# Mutating a nanobody against UPF0102 protein DRH79_02240

The target is UPF0102 protein DRH79_02240 from a Cloacimonadota bacterium.

Target sequence: MNLEHNKRLGQSGEDSAVDFLLSNGYKIITRNYHSAYGEIDIIALKDDTIVFIEVKTRSSNTEAALNSVSVSKQTKLTKTASIFLSQHTSYEQLATRFDVISIIHKSNRQQLNHLKDAF

Starting nanobody, numbered sequentially rather than by an antibody scheme: QVQLQESGGGLVQAGGSLRLSCAASGSISKIIFMDWDRQAPGKQRELVATISDIGYTNYADSVKGRFTISRDNAKNTVYLQMNSLKPEDTAVYYCNAEQPERGGSLRTYWGQGTQVTVSS

In silico complex, binder last:
Amino acid sequence: MNLEHNKRLGQSGEDSAVDFLLSNGYKIITRNYHSAYGEIDIIALKDDTIVFIEVKTRSSNTEAALNSVSVSKQTKLTKTASIFLSQHTSYEQLATRFDVISIIHKSNRQQLNHLKDAF
Amino acid sequence: QVQLQESGGGLVQAGGSLRLSCAASGSISKIIFMDWDRQAPGKQRELVATISDIGYTNYADSVKGRFTISRDNAKNTVYLQMNSLKPEDTAVYYCNAEQPERGGSLRTYWGQGTQVTVSS
């Protein structure tokens, strides 16, 4: 599988996550937010809470442990979220939360898991 | 504390265009979303378009490619450019805004609505 195919698959997964979030009453503040420390895939709003979301796309579910968010990645996400809040003070009074959305592509179907308060 | 005033509605022939405006006034600092909803006779209100204070936009599938939402933060005004209008776009269009309050709650403000009628 080449890099372009994997890139389009990951892009499709993030779009699916956005659609899922919108269907569940989330509003999307922005996507692909970058800082010097890393990137947050989706920043959304739900029930007075800013939700920072990591989207993980897999073509198989055989190695579920490989889809956890490492301590190093958690640190990068937290630092990037802090930068976001410092640059966008309108959000500073709202509660924050980190979620993981995992998407498994299995036989032309998608299975989506939304882990709230992942870390 | 926030007042929203819509304008730009009216009667237009199918295929035509309209531009809606919604101006926010009052205690308007830190509004984080301004959106357009619509409600046709006998139907539920539906979200048409959203824009965050960062500028990220989303649209209902029924209007994608025809409607464009934009925001002028200096004027605290949001616009909805509606092109290629169809009779099924006929509805009352409502502006709304979300603002964080002290204590961590969001408050939503609504305009009174503006009628858009698209004739064939």

All structures and binding effects described here are computed predictions, not measurements.

## Phenylalanine 33 to tryptophan

With the starting nanobody as the template, mutating CDR1 phenylalanine 33 to tryptophan has a strongly negative predicted effect. Phe33 lies against the target's strand residues Lys27, Ile28, Ile29 and Leu45, whereas the mutant cannot be placed reliably on the target. The larger indole ring may not fit this surface. Phe33 stays.

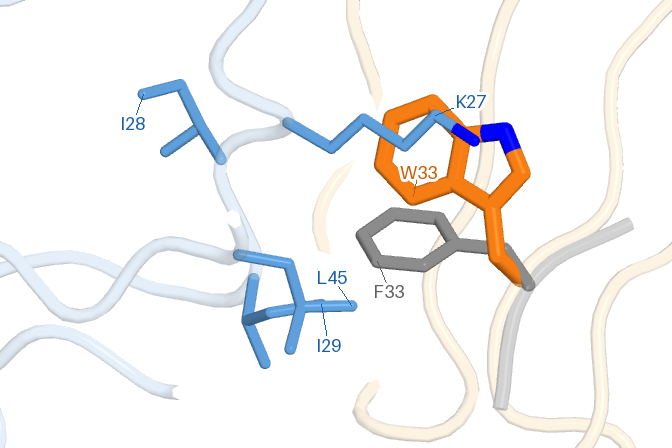
Phenylalanine 33 to tryptophan, with the old side chain gray, the new one orange, and target Lys27, Ile28, Ile29 and Leu45 blue. The close-ups each come from a single predicted structure, whose polar contacts are dashed; the text counts only contacts that most of the models share.

## Serine 52 to glycine and aspartate 53 to glycine

Changing both CDR2 residues to glycine is strongly negative in the prediction, and neither mutation is kept. In the template, Ser52 hydrogen-bonds to the backbone of target Ile29, and Asp53 to target Tyr91. The mutant has no dependable binding geometry. Glycine removes both polar side chains and probably loosens the loop, but the two mutations' contributions cannot be separated.

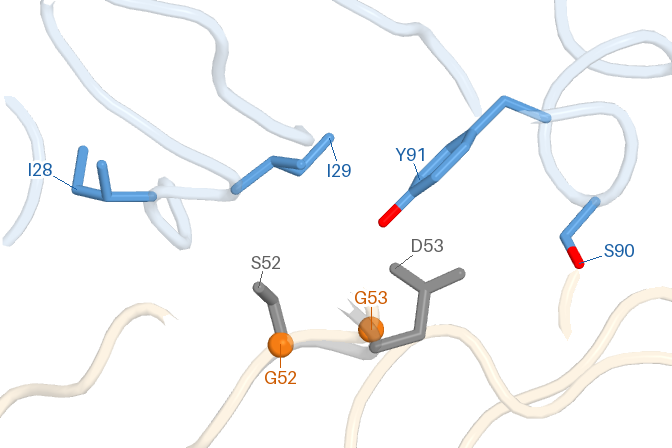
Serine 52 and aspartate 53 to glycine, overlaid on the template's pose beside target Ile28, Ile29, Ser90 and Tyr91.

## Asparagine 96 to aspartate

At the base of CDR3, asparagine 96 to aspartate has an essentially neutral predicted effect. Neither side chain consistently reaches the target. Elsewhere, binder Asn58 gains contact with target Leu22, while binder Lys30 loses its salt bridge to target Glu92. The template is unchanged.

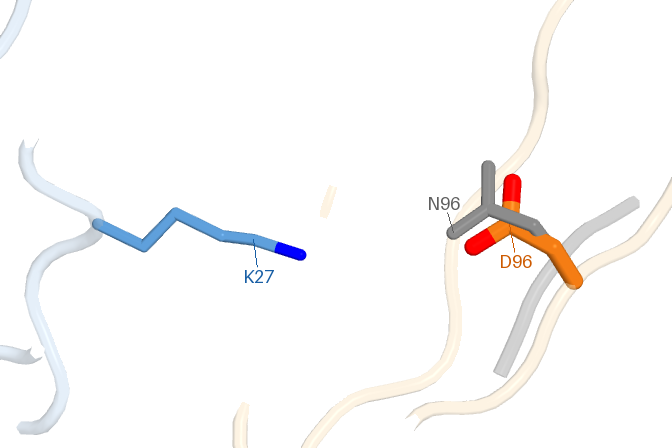
Asparagine 96 to aspartate, shown with target Lys27.

## Lysine 30 to glycine and serine 105 to threonine

This mutant pairs glycine in CDR1 with threonine in CDR3, and the predicted effect is positive. Lys30 rests against target Ser90 and forms a salt bridge with Glu92, whereas Gly30 only grazes Ser90. Thr105, with its extra methyl group, meets target Asp48 more fully than serine does. Binder Ile32 and Leu106 lose their packing against target Ser90 and Asp48, respectively.

The salt bridge appears dispensable, although either mutation could account for the gain. The double mutant becomes the template.

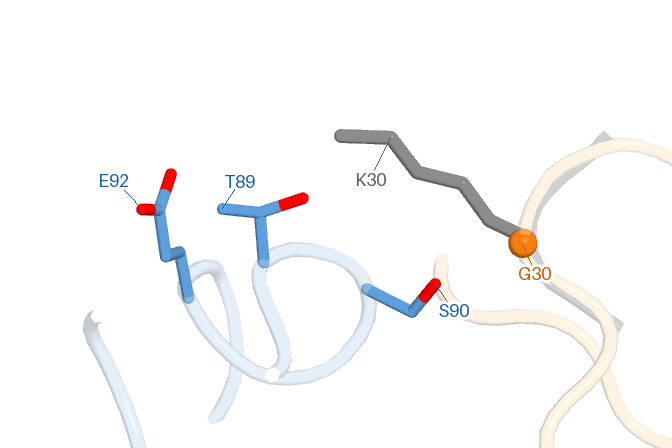
Lysine 30 to glycine, beside target Thr89, Ser90 and Glu92.

## Aspartate 53 to tyrosine

A large negative effect is predicted for aspartate 53 to tyrosine in CDR2. Asp53 both touches and hydrogen-bonds to target Tyr91, and its replacement yields no trustworthy model of the complex. A bulky ring plausibly cannot occupy the space of this short polar side chain. The template keeps Asp53.

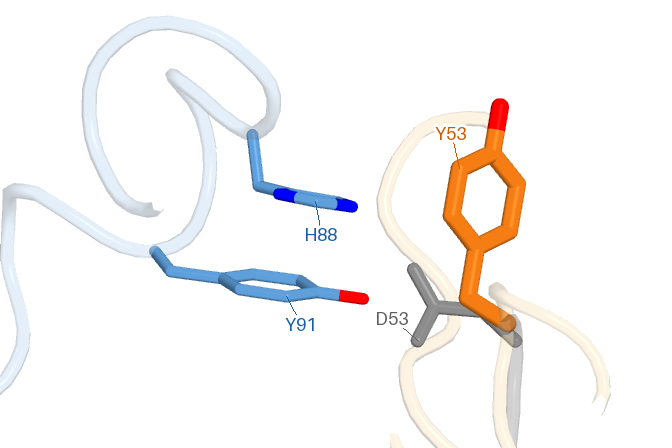
Aspartate 53 to tyrosine, with target His88 and Tyr91.

## Serine 52 to valine

Mutating serine 52 to valine in CDR2 gives a strongly negative predicted effect. Valine still touches target Ile29 but has no hydroxyl, and the hydrogen bond to that residue's backbone disappears. CDR3 also suffers: Pro100 loses contact with target Leu94, and Arg102 loses a backbone hydrogen bond to target Gln93. A small hydrogen-bonding side chain probably helps seat the nanobody against the target strand, and Ser52 is retained.

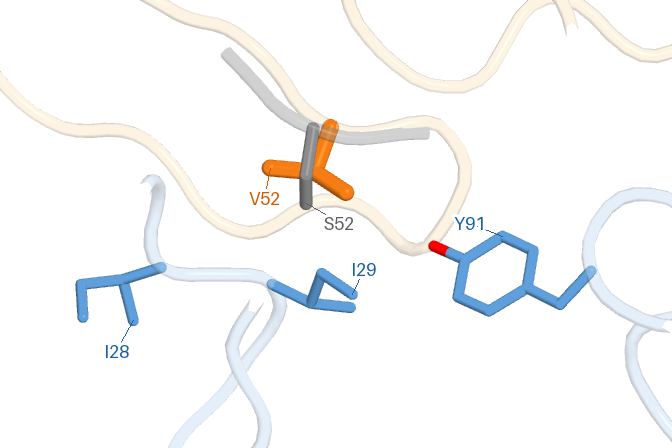
Serine 52 to valine, near target Ile28, Ile29 and Tyr91.

## Aspartate 53 to asparagine and leucine 106 to isoleucine

For these mutations in CDR2 and CDR3, the joint predicted effect is strongly negative. Asn53 preserves the contact and hydrogen bond with target Tyr91, though it lacks the charge. Ile106 still meets target Leu45 and Leu94, but trades the backbone hydrogen bond to Asp48 for simple contact. Binder Arg102 loses its bond to target Gln93 and binder Thr105 leaves target Asp48, while binder Ile32 regains target Ser90.

A disturbed CDR3 could explain the result, but so could the missing charge. Both mutations are discarded.

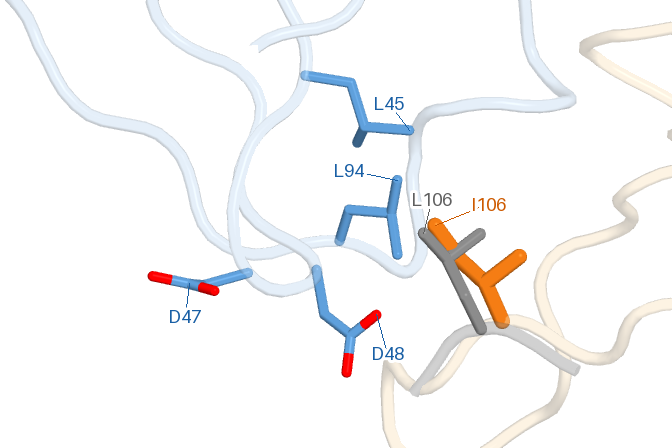
Leucine 106 to isoleucine, among target Leu45, Asp47, Asp48 and Leu94.

## Glutamate 101 to glutamine

The predicted effect of glutamate 101 to glutamine in CDR3 is positive. Both side chains only skim target Gln93. The mutant loses the backbone bond from binder Arg102 to Gln93, along with the contacts of binder Thr105 and Leu106 with target Asp48 and Leu94, respectively. The contacts therefore do not explain the gain, though removing a negative charge may matter. Gln101 joins the template.

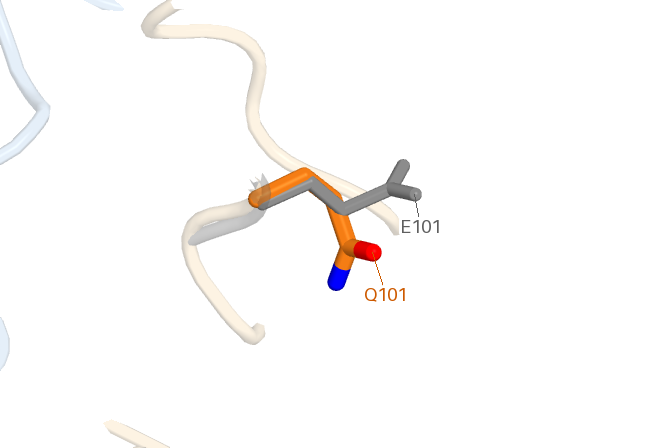
Glutamate 101 to glutamine, with no target residue near enough to be drawn.

## Isoleucine 54 to leucine

In CDR2, isoleucine 54 to leucine has a positive predicted effect. Both isomers nestle against target Thr30, Phe84 and His88, but leucine reaches Tyr91 in place of Ile29. Binder Leu106 also recovers its contact with target Leu94. Moving the branch one carbon farther from the backbone may suit this largely aromatic patch. Leu54 is carried forward.

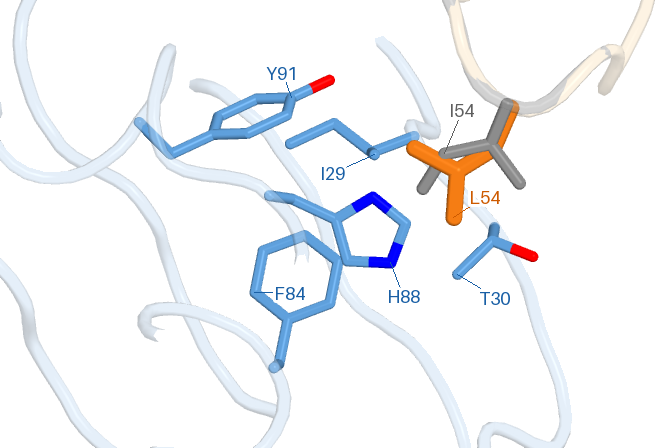
Isoleucine 54 to leucine, with target Ile29, Thr30, Phe84, His88 and Tyr91.

## Asparagine 58 to histidine

Little change is predicted for asparagine 58 to histidine in CDR2. Either side chain leans on Leu22 in a target helix, although the mutant loses a hydrogen bond between binder Tyr56 and target Arg31. The imidazole ring seems to offer no net advantage over the amide, and Asn58 remains.

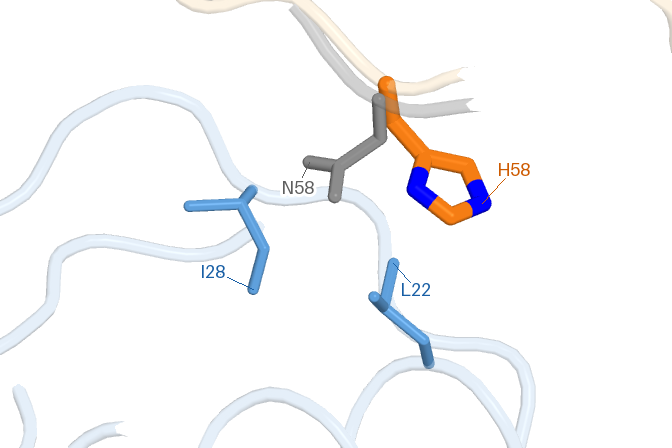
Asparagine 58 to histidine, beside target Leu22 and Ile28.

## Leucine 106 to valine and threonine 108 to glutamate

Together, these CDR3 mutations have a neutral predicted effect and are not adopted. Val106 maintains the contacts with target Leu45 and Leu94 and the backbone hydrogen bond to Asp48. Neither residue at 108 engages the target steadily. Binder Glu98 and Thr105 gain packing against target Lys27 and Asp48, respectively, while binder Leu54 loses target Tyr91.

Valine branches at the beta carbon just as isoleucine does, so branching alone is unlikely to explain the poor showing of the Ile106 double mutant.

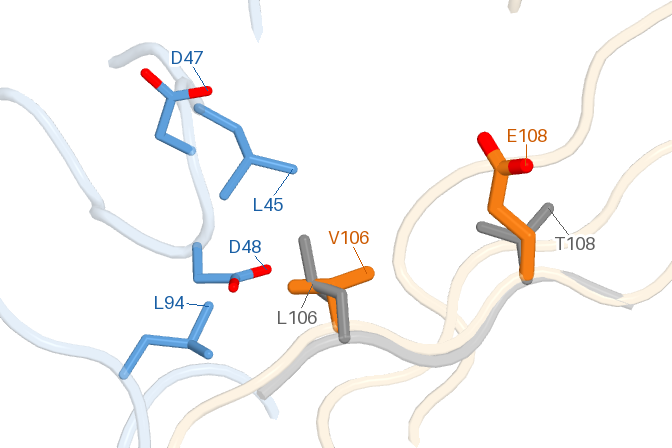
Leucine 106 to valine and threonine 108 to glutamate, with target Leu45, Asp47, Asp48 and Leu94.

## Glycine 30 to threonine

Mutating glycine 30 to threonine in CDR1 leaves predicted binding about the same. Threonine turns a glancing contact with target Ser90 into a fuller one, but covering this small polar residue apparently adds little. The template keeps Gly30.

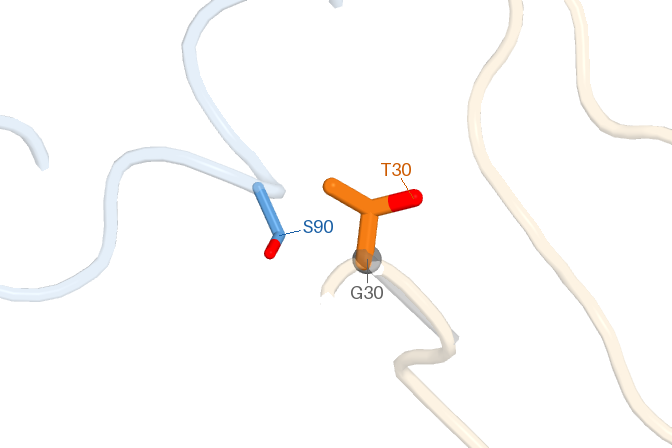
Glycine 30 to threonine, next to target Ser90.

## Leucine 54 to phenylalanine

For leucine 54 to phenylalanine in CDR2, the predicted effect is neutral. The ring retains leucine's partners and also reaches target Ile29 and Tyr33. The patch thus seems to accommodate a larger hydrophobic group without rewarding the broader contact. Leu54 stays.

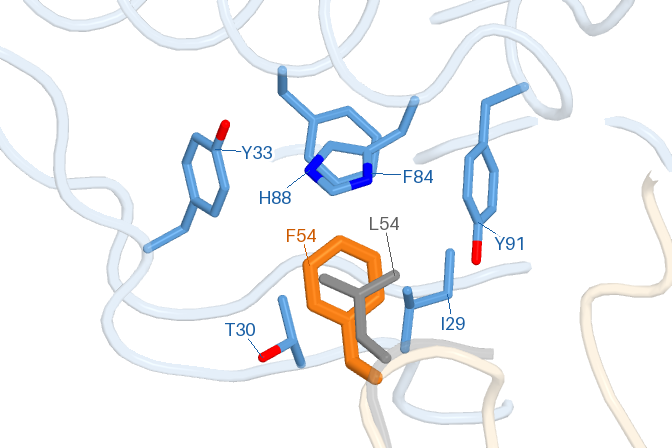
Leucine 54 to phenylalanine, among target Ile29, Thr30, Tyr33, Phe84, His88 and Tyr91.

## Glycine 30 to isoleucine and phenylalanine 33 to valine

This pair of CDR1 mutations has a negative predicted effect. Ile30 settles against target Ser90, but Val33 reaches only Lys27, giving up Ile28, Ile29 and Leu45. Binder Tyr56 loses its hydrogen bond to target Arg31, and binder Asn58 and Pro100 part from target Leu22 and Leu94. New interactions, from binder Leu54 to target Ile29 and from binder Asn96 and Glu98 to target Lys27, do not compensate.

Losing the phenyl ring is the likelier cause, although neither mutation is tested alone. The template stands.

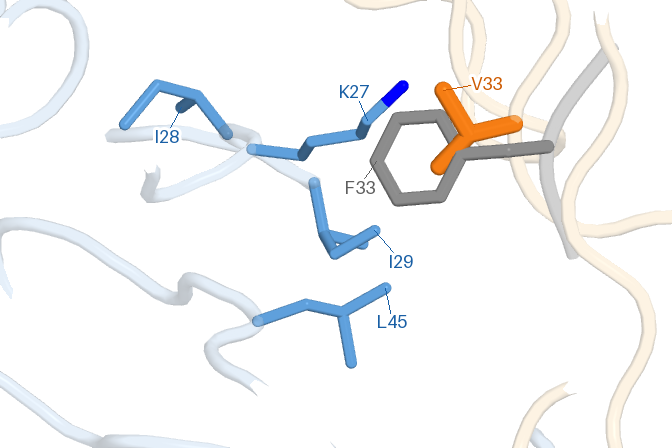
Phenylalanine 33 to valine, facing target Lys27, Ile28, Ile29 and Leu45.

## Aspartate 35 to alanine

No appreciable effect is predicted for aspartate 35 to alanine in CDR1. Alanine gives up the salt bridge to target Lys27 and makes no lasting contact of its own. Binder Glu98 also pairs with that lysine, which may make Asp35 redundant. The mutation is not carried forward.

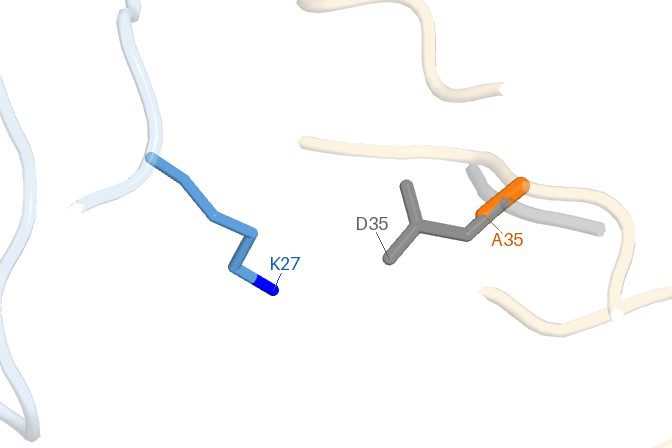
Aspartate 35 to alanine, with target Lys27.

## Leucine 54 to serine and leucine 106 to phenylalanine

Replacing these leucines in CDR2 and CDR3 has a strongly negative predicted effect. Ser54 merely brushes target Ile29, Thr30, Phe84 and His88. Phe106 still meets target Leu45 and Leu94 but lacks the backbone hydrogen bond to Asp48. Binder Tyr56 loses its bond to target Arg31 and binder Asn58 leaves target Leu22, while binder Pro100 gains target Ser90.

An underfilled aromatic patch, a displaced CDR3 or both could be responsible. The template retains both leucines.

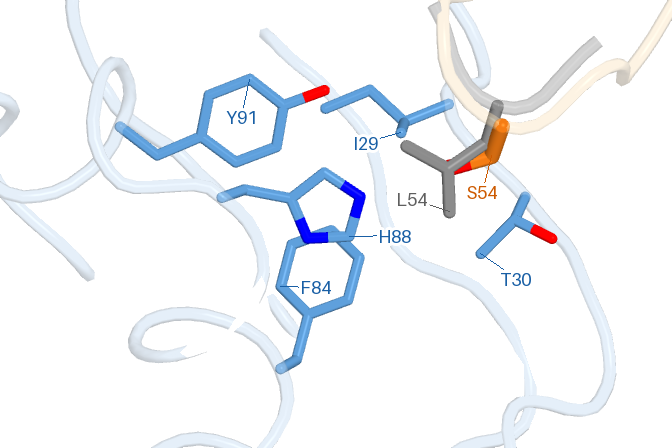
Leucine 54 to serine, near target Ile29, Thr30, Phe84 and His88.

## Isoleucine 32 to tyrosine

With isoleucine 32 to tyrosine in CDR1, the predicted effect is large and negative. Ile32 sits against Tyr91 on a target helix, whereas the mutant finds no convincing bound position. Tyrosine may be too long or too polar for this space, and Ile32 is kept.

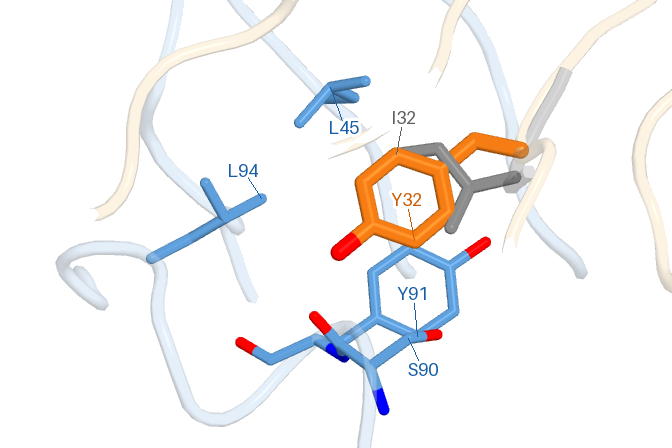
Isoleucine 32 to tyrosine, with target Leu45, Ser90, Tyr91 and Leu94.

## The resulting nanobody

The best design carries lysine 30 to glycine, isoleucine 54 to leucine, glutamate 101 to glutamine and serine 105 to threonine. Relative to the starting nanobody, their combined predicted effect is strongly positive, and the interface is modelled with confidence.

Final sequence: QVQLQESGGGLVQAGGSLRLSCAASGSISGIIFMDWDRQAPGKQRELVATISDLGYTNYADSVKGRFTISRDNAKNTVYLQMNSLKPEDTAVYYCNAEQPQRGGTLRTYWGQGTQVTVSS

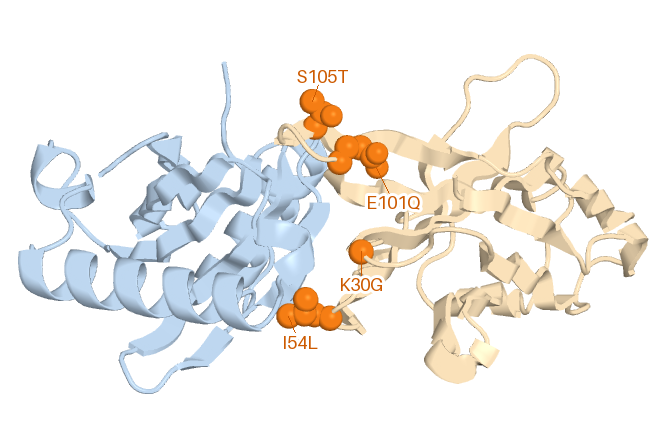
The whole final complex, with the target pale blue, the binder pale orange and the side chains that differ from the start as orange spheres.

## What this target wants from a binder

The predictions favor hydrophobic side chains of well-matched size. Binder Phe33 covers the target strands around Ile28, Ile29 and Leu45, and binder Ile32 meets target Tyr91. Leucine at binder position 54 occupies the patch around target Phe84 and His88, where phenylalanine does about as well.

They also favor short polar residues in CDR2, with Ser52 bonding to the backbone of target Ile29 and Asp53 to target Tyr91. In CDR3, the favored designs have leucine, or comparably valine, at 106, touching target Leu45 and Leu94 while keeping the backbone bond to Asp48. Binder Tyr56, Glu98, Pro100 and Arg102 also contact the target, but no mutant tests them.

The predictions favor glutamine over glutamate at binder position 101, and the salt bridges from binder positions 30 and 35 appear optional. They disfavor tryptophan at 33, tyrosine at 32 or 53, and valine at 52. With less certainty, because the evidence comes from double mutants, they also argue against valine at 33, glycines at 52 and 53, asparagine at 53, serine at 54, and isoleucine or phenylalanine at 106.